The starting design was a minibinder of 88 residues that lay against a DsrE family protein from Meiothermus, meeting it with one strand, two helices and a loop.

Target: MSLKKLIFFVTSGPANPSQATRAFRFAKTAHAEGLPAEVRLAGEAVLFARTQEFAALPSDSPLREHMQAVMDTPEIKVTLCPVSAQRHVLTKEHLVHPRFEFKYLAKVLREVSEGSAEFIYLG

Starting design: MKIPRPESENGFFIVILEGSNGDAVFFILRANSPEEAVKVVEKLIEDLKKNDPEFRNSKVVVLPAESLEEAIEASERLRRAIREAAKQ

The predicted pose of the binder on its target:
Amino acid sequence: MSLKKLIFFVTSGPANPSQATRAFRFAKTAHAEGLPAEVRLAGEAVLFARTQEFAALPSDSPLREHMQAVMDTPEIKVTLCPVSAQRHVLTKEHLVHPRFEFKYLAKVLREVSEGSAEFIYLG
Amino acid sequence: MKIPRPESENGFFIVILEGSNGDAVFFILRANSPEEAVKVVEKLIEDLKKNDPEFRNSKVVVLPAESLEEAIEASERLRRAIREAAKQ
Repeated sequence: MSLKKLIFFVTSGPANPSQATRAFRFAKTAHAEGLPAEVRLAGEAVLFARTQEFAALPSDSPLREHMQAVMDTPEIKVTLCPVSAQRHVLTKEHLVHPRFEFKYLAKVLREVSEGSAEFIYLG
Repeated sequence: MKIPRPESENGFFIVILEGSNGDAVFFILRANSPEEAVKVVEKLIEDLKKNDPEFRNSKVVVLPAESLEEAIEASERLRRAIREAAKQ
């Protein structure tokens, strides 16, 4: 079958970290299965990409574990909604990893409409 | 050049797993059938059942939606309903 990228879309922030935890874990699972993977952070979830927020996670946090594994896997993309990032005053200097990038929703919609990606909404 | 509109060619599906503790996971994706939607996420469902004990025995439910916005709104309503039902 053709290899379609899975884009795991998360909007829940640090007050309810379960969906972000699953998004990063699912991205690892998709990658292990040979599928291109992207974790997309929007809404309050952009805060997880902040260096200070990541550093504050407990050492035994499942979210910390899965985010670290994704950061250690260059093939897995992590992207942030620029509008959400602007709302939280997040710029490139605030991001925990230099490969995290800003990506407009219009590009996501183009990838889905062209059939090169599947949008997996976790919330 | 215009970007094709996926909602005009096939529908969205909400693949739903309800946890025993009132938690829920929703996978919203475009597909040509509910069977295709489940196939796309079947390894994620296996992952969920292996790693999240509250989902070990969850049944998979699939609902159609006419658009991404409709699917998101429906999923948020269902999440609230599932959590409320679990309090009983």

The binder's second strand ran along target Ile120, Tyr121 and Leu122. Its first helix set Leu44 and Leu48 against the patch around target Phe26, while its second helix reached target Phe119 and Tyr121. Four acidic binder residues, Asp23, Asp47, Asp52 and Glu54, formed salt bridges around target Arg22 and Arg25. All structures and binding effects described here were computed, not measured. Each mutant was built on the working design, the best one so far, and compared with it.

The first mutant assessed was Glu36Lys, and its predicted binding was on par with that of the starting design. Neither side chain made steady contact with the target from this spot on the first helix, which probably explains why reversing the charge mattered so little. Glutamate stayed.

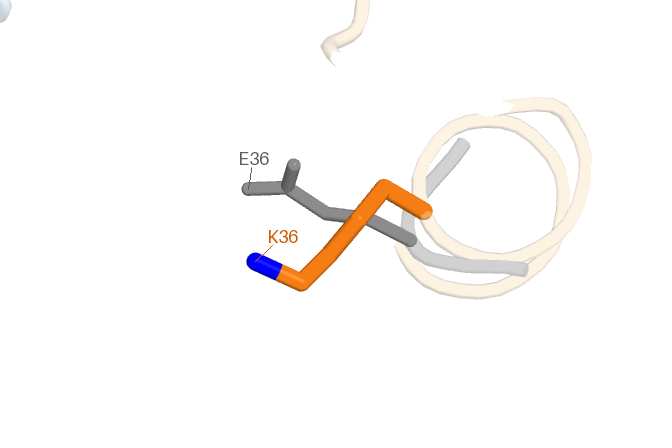
Glu36Lys, with the old side chain gray and the new one orange; target residues, blue in close-ups, are too distant to appear here. In every panel, a dashed line is a polar contact in that particular model; the text counts only contacts that most of the models share.

Carrying Asp23Glu, the binder formed a modelled interaction that matched that of the working design. The longer side chain, on the second strand, kept the salt bridge to target Arg22 and added a hydrogen bond to target Ser18, while other contacts along the strand came and went. Either acid seemed to serve, and aspartate remained.

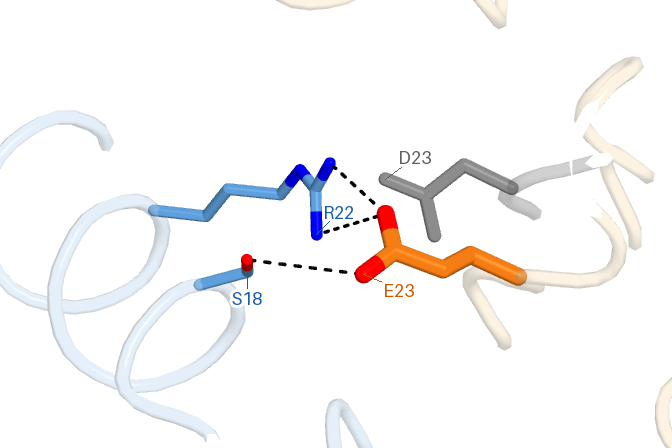
Asp23Glu beside target Ser18 and Arg22.

The takeaway for Ala37Ile was that predicted binding improved greatly. Alanine, on the first helix, had made no lasting contact, whereas isoleucine nestled against target Lys4, Leu35 and Glu118. Its branched hydrocarbon probably filled unused space between the leucine and the nonpolar stems of the two charged residues. Elsewhere some packing shifted, binder Asp23 gained a hydrogen bond to target Asn16, and binder Phe26 paired its backbone with target Tyr121. This mutant became the working design.

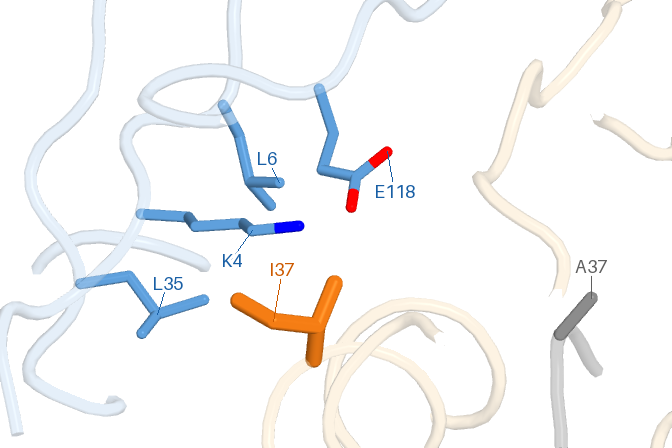
Ala37Ile among target Lys4, Leu6, Leu35 and Glu118, with the old binder laid onto the new pose.

Incorporating Asp23Glu+Val25Ala+Asn51Glu was predicted to reduce affinity sharply. The binder adopted a different pose, in which position 23 lost its target contacts and position 25 left target Leu122. Binder Asn51 had only grazed target Arg25, but the glutamate bridged to target Arg40 and lay against target Phe9, Ala42, Cys81 and Leu105. These new contacts apparently could not replace the original arrangement, and the mutant was dropped.

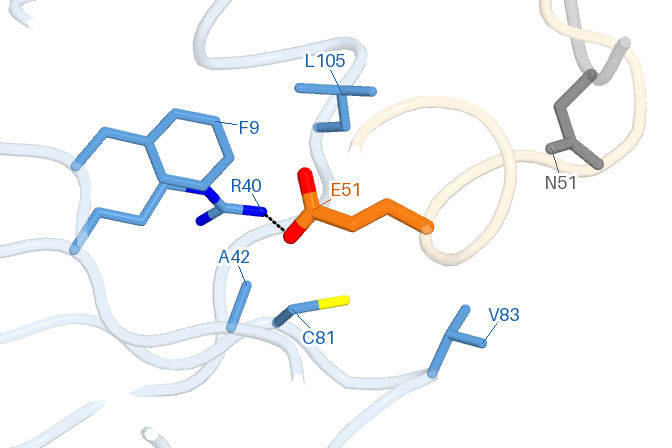
Asn51Glu near target Phe9, Arg40, Ala42, Cys81 and Leu105, with the old binder laid onto the new pose.

With Arg79Lys engineered in, the binder was expected to be an essentially unchanged partner for the target. Arginine on the second helix had rested on target Tyr121; lysine did the same and also touched target Gly123. The swap preserved a long, positive side chain and was not adopted at this point.

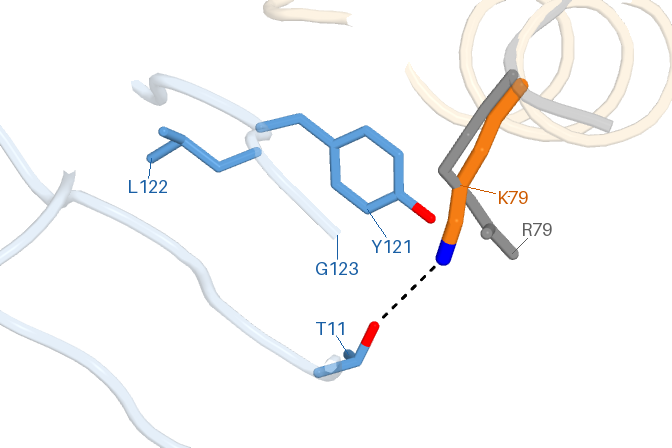
Arg79Lys with target Thr11, Tyr121, Leu122 and Gly123.

For Leu44Tyr+Phe55Lys+Arg79Gln, the prediction was a much looser binder. No reliable pose emerged, so only the old contacts offered clues. Binder Leu44 had fitted against target Phe8, Phe26 and Thr29, binder Phe55 against target Arg22, and binder Arg79 against target Tyr121. Tyrosine may have crowded the first site and lysine may have repelled the target arginine, but neither was tested alone. The set was discarded.

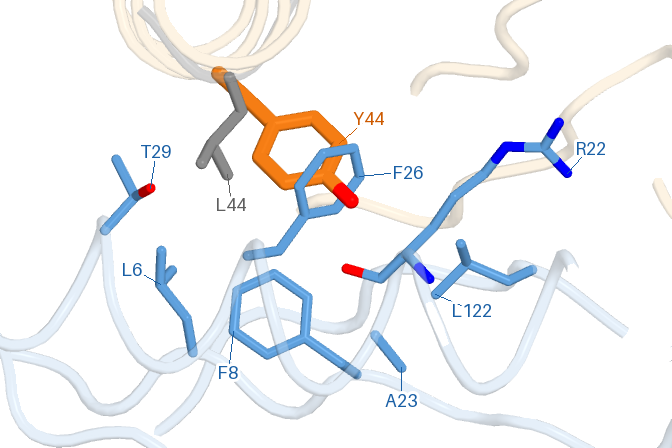
Leu44Tyr laid onto the earlier design's pose, near target Phe8, Phe26, Thr29 and Leu122.

Next assessed was Phe27Trp, whose computed binding was level with that of the working design. Both rings leaned on target Ile120 from the second strand. The larger ring was accommodated but found no additional partner, and phenylalanine was retained.

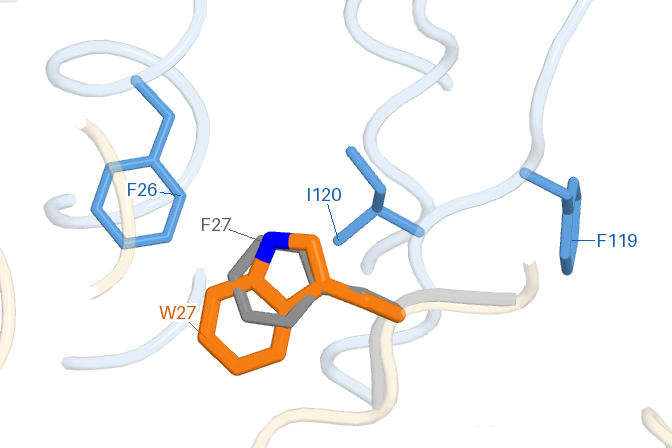
Phe27Trp beside target Phe26, Phe119 and Ile120.

Carrying Ile28Leu+Asp52Leu+Ile72Val, the binder formed a far weaker predicted interaction and could not be placed with confidence. Both isoleucines had touched target Phe119, and Asp52, in the binder's loop, had bridged target Arg22 and Arg25. Leucine cannot form those salt bridges, a plausible cost, though the two subtler changes in shape may also have contributed. None was kept.

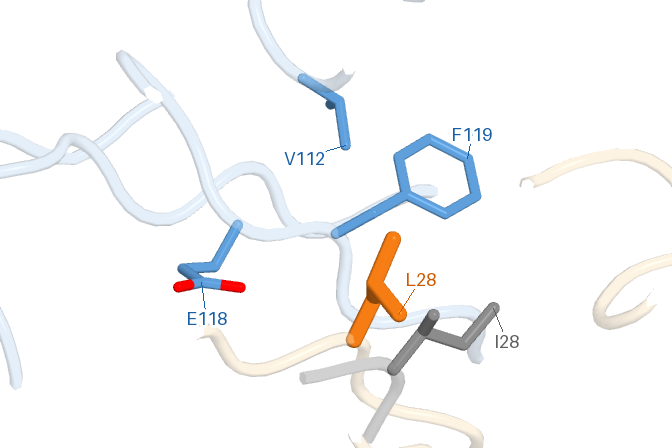
Ile28Leu laid onto the earlier design's pose, with target Val112, Glu118 and Phe119.

For Arg30Ala+Glu36Lys+Arg79Lys, the upshot was that modelled binding improved. Binder Arg30 had hydrogen-bonded to the backbone of target Val112 and Ser113, but sat near the like charge of target Lys4. Alanine gave up those bonds and that likely repulsion while keeping a backbone bond to target Glu118. Binder Lys36 now bonded to the backbone of target Glu33 and touched target Leu35, binder Lys79 added target Gly123, and binder Ile37 reached target Leu6. Each lysine had been neutral alone in an earlier design, but Arg30Ala was never isolated, so the gain belonged to the combination. All three were carried forward.

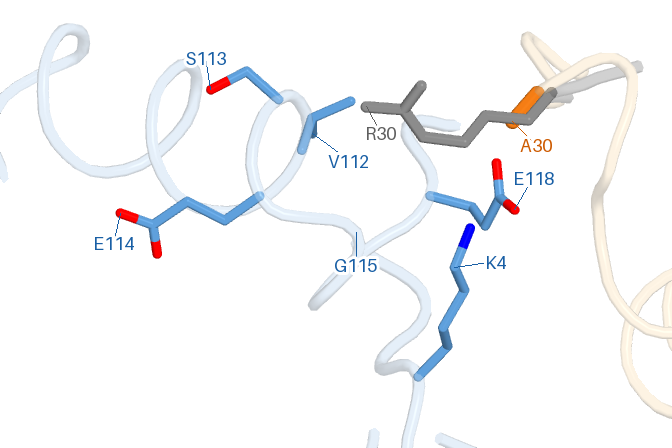
Arg30Ala near target Lys4, Val112, Ser113 and Glu118.

Incorporating Phe12Trp+Asp52Gln+Phe55His reduced computed affinity by a wide margin. On the first strand, tryptophan touched target Val112 just as phenylalanine had. In the loop, glutamine offered a hydrogen bond to target Arg22 in place of salt bridges to both arginines, and histidine scarcely reached that same residue. Binder Asp23 also lost target Asn16 and Gln19. A weakened hold around the arginines seemed the likeliest cause, and the mutant was set aside.

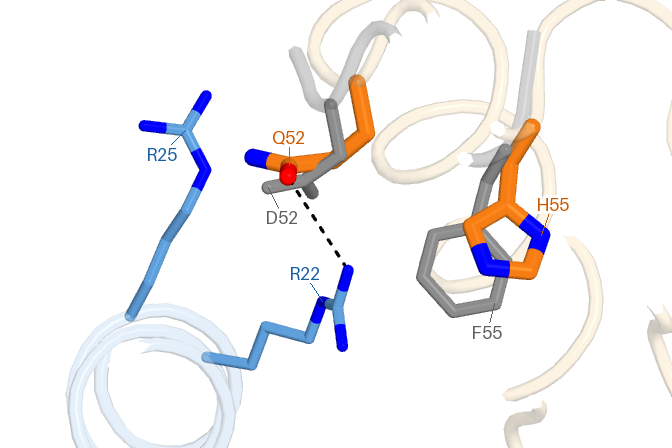
Asp52Gln and Phe55His facing target Arg22 and Arg25.

Once Ala74Ile was introduced, the target was predicted to find the binder an equivalent partner. Neither residue at this second-helix position engaged the target steadily, suggesting that extra hydrophobic bulk needs a surface within reach to be useful. Alanine stayed.

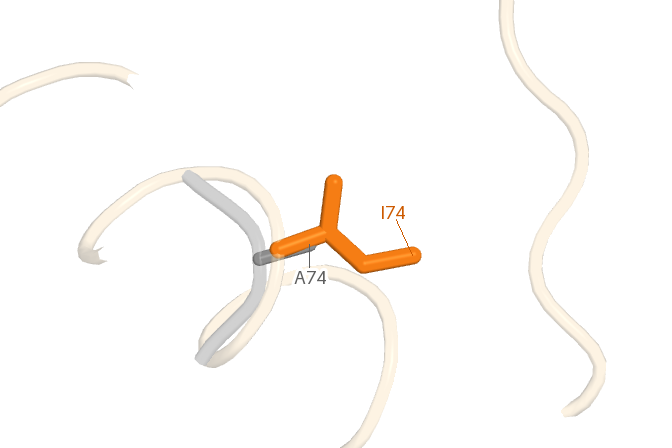
Ala74Ile, with no target residue close enough to be drawn.

Glu76Ala gave a binder predicted to be on par with the working design. Glutamate on the second helix had lain against target Tyr121, which alanine only brushed. That contact appeared to contribute little on balance, and the mutation was not taken up.

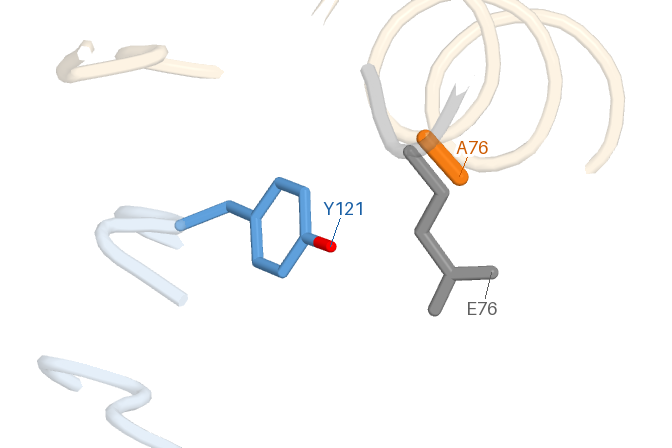
Glu76Ala beside target Tyr121.

When Ala24Ser+Phe26His was assessed, its predicted binding was stronger than that of the working design. Both strand positions kept their backbone hydrogen bonds, position 24 to target Gln19 and position 26 to target Tyr121, although histidine lost the packing against that tyrosine. Binder Lys79 gained hydrogen bonds to the backbone of target Tyr121 and Leu122, while binder Ile72 left target Phe119. The more polar pair may have let its neighbours settle differently, but its own contacts did not explain the gain. Both mutations joined the working design.

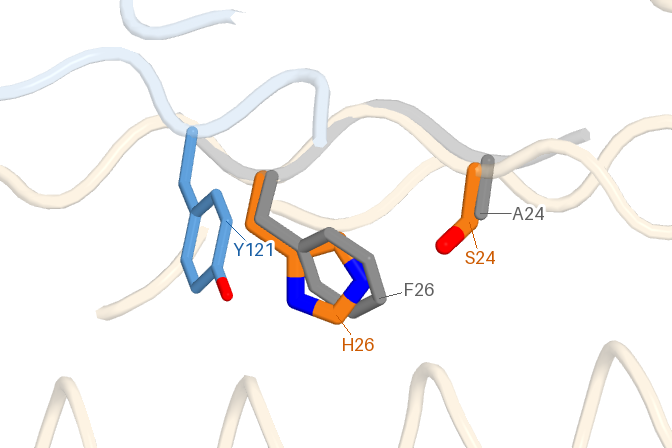
Phe26His and Ala24Ser, with target Tyr121.

Carrying Asp52Leu+Phe55Asp, the binder made a much weaker modelled interaction. Leucine lost the salt bridges to target Arg22 and Arg25, and the new aspartate made no steady contact where phenylalanine had covered target Arg22. The loop's net charge was unchanged, which suggested that the placement of acid and ring mattered more than overall charge. The pair was rejected.

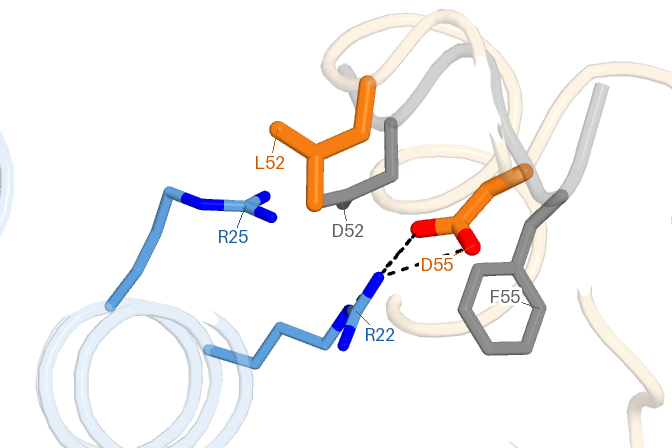
Asp52Leu and Phe55Asp near target Arg22 and Arg25.

The result for Asp23Leu+Ser24Leu+Asp52Ala was that predicted binding deteriorated severely, with no dependable pose. Binder Asp23 had engaged target Asn16, Gln19 and Arg22, binder Ser24 had made a backbone bond to target Gln19, and binder Asp52 had held both arginines. Nonpolar replacements presumably left this polar patch short of partners. The working design stood.

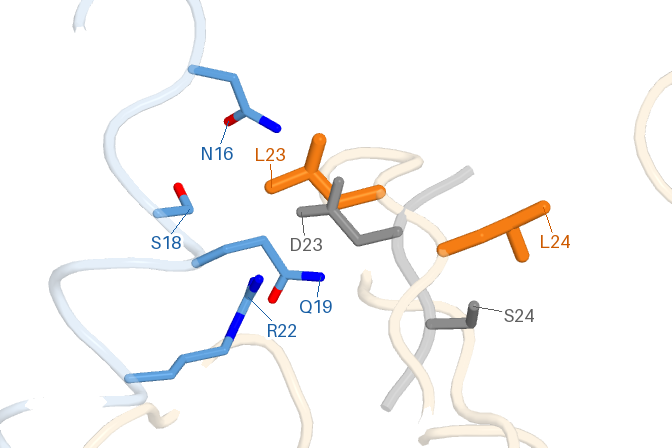
Asp23Leu and Ser24Leu laid onto the earlier design's pose, with target Asn16, Ser18, Gln19 and Arg22.

Incorporating Asp23Asn lowered the expected affinity. Asparagine, similar in shape but neutral, kept the contacts with target Asn16 and Gln19 and added a hydrogen bond to target Ser18, yet lost the salt bridge to target Arg22. Binder Ser75 also slipped off target Tyr121. Since glutamate alone had been tolerated here, the negative charge was probably what counted. Aspartate was kept.

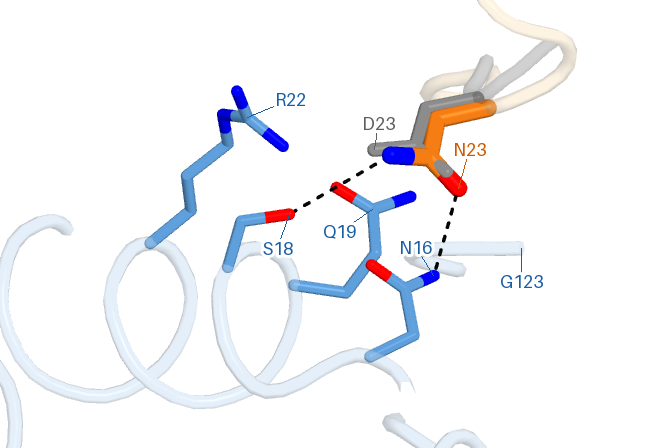
Asp23Asn among target Asn16, Ser18, Gln19, Arg22 and Gly123.

With Phe12Trp+Phe27Val+Phe55Gln built in, the binder was predicted to be a far looser partner. Tryptophan pressed more fully on target Val112 and valine still met target Ile120, but glutamine hardly touched target Arg22. Among other shifts, binder Asp23 again lost target Asn16 and Gln19. Removing the ring at position 55 was a plausible cause, though the other mutations could have shared the blame. The set was not kept.

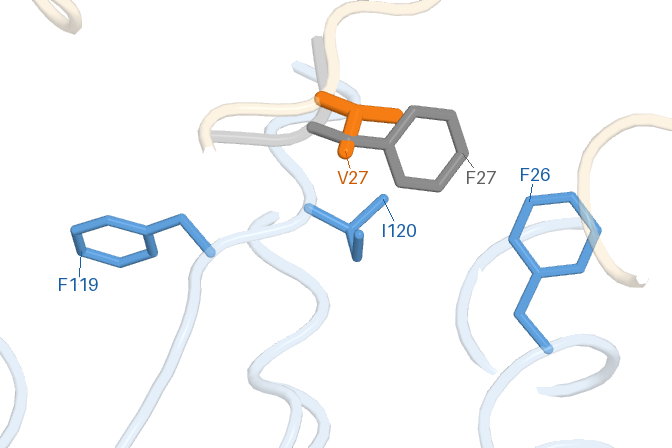
Phe27Val beside target Phe26, Phe119 and Ile120.

The best design overall carried Ala24Ser+Phe26His+Arg30Ala+Glu36Lys+Ala37Ile+Arg79Lys. It was predicted to bind far better than the starting design, through a confidently modelled interface.

Final design: MKIPRPESENGFFIVILEGSNGDSVHFILAANSPEKIVKVVEKLIEDLKKNDPEFRNSKVVVLPAESLEEAIEASERLKRAIREAAKQ

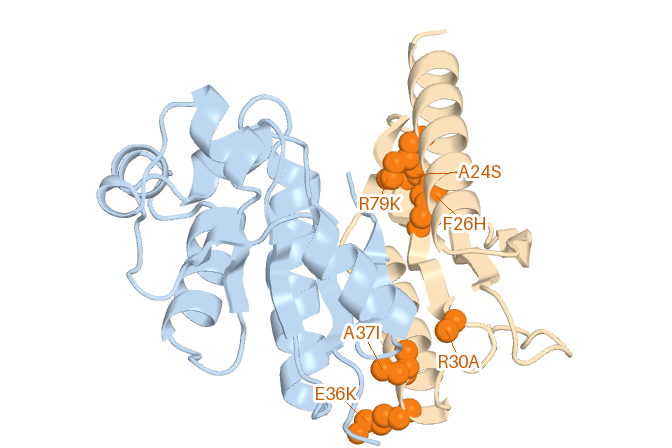
The whole final complex, with the target pale blue, the binder pale orange and side chains that differ from the start as orange spheres.

The predictions favored a binder whose second strand paired through its backbone, at positions 26 and 28, with target Tyr121 and Phe119, flanked by hydrophobic packing. The clearest single gain came from isoleucine at binder position 37, reaching target Leu35 and its neighbours. Binder Leu44 and Leu48 covered target Phe26, and position 27 accepted either phenylalanine or tryptophan. Alanine at binder position 30 with lysines at 36 and 79 was favored as a group, as was serine at 24 with histidine at 26.

Around target Arg22 and Arg25, the predictions favored acids at binder positions 23 and 52 and phenylalanine at 55, alongside the salt bridges of binder Asp47 and Glu54. Of these, only position 23 was changed alone, but every mutant that altered 52 or 55 was predicted to bind far more weakly. Bulk added out of the target's reach brought no computed benefit, and the changes most worth avoiding were those that stripped charge or aromatic cover from around the two target arginines.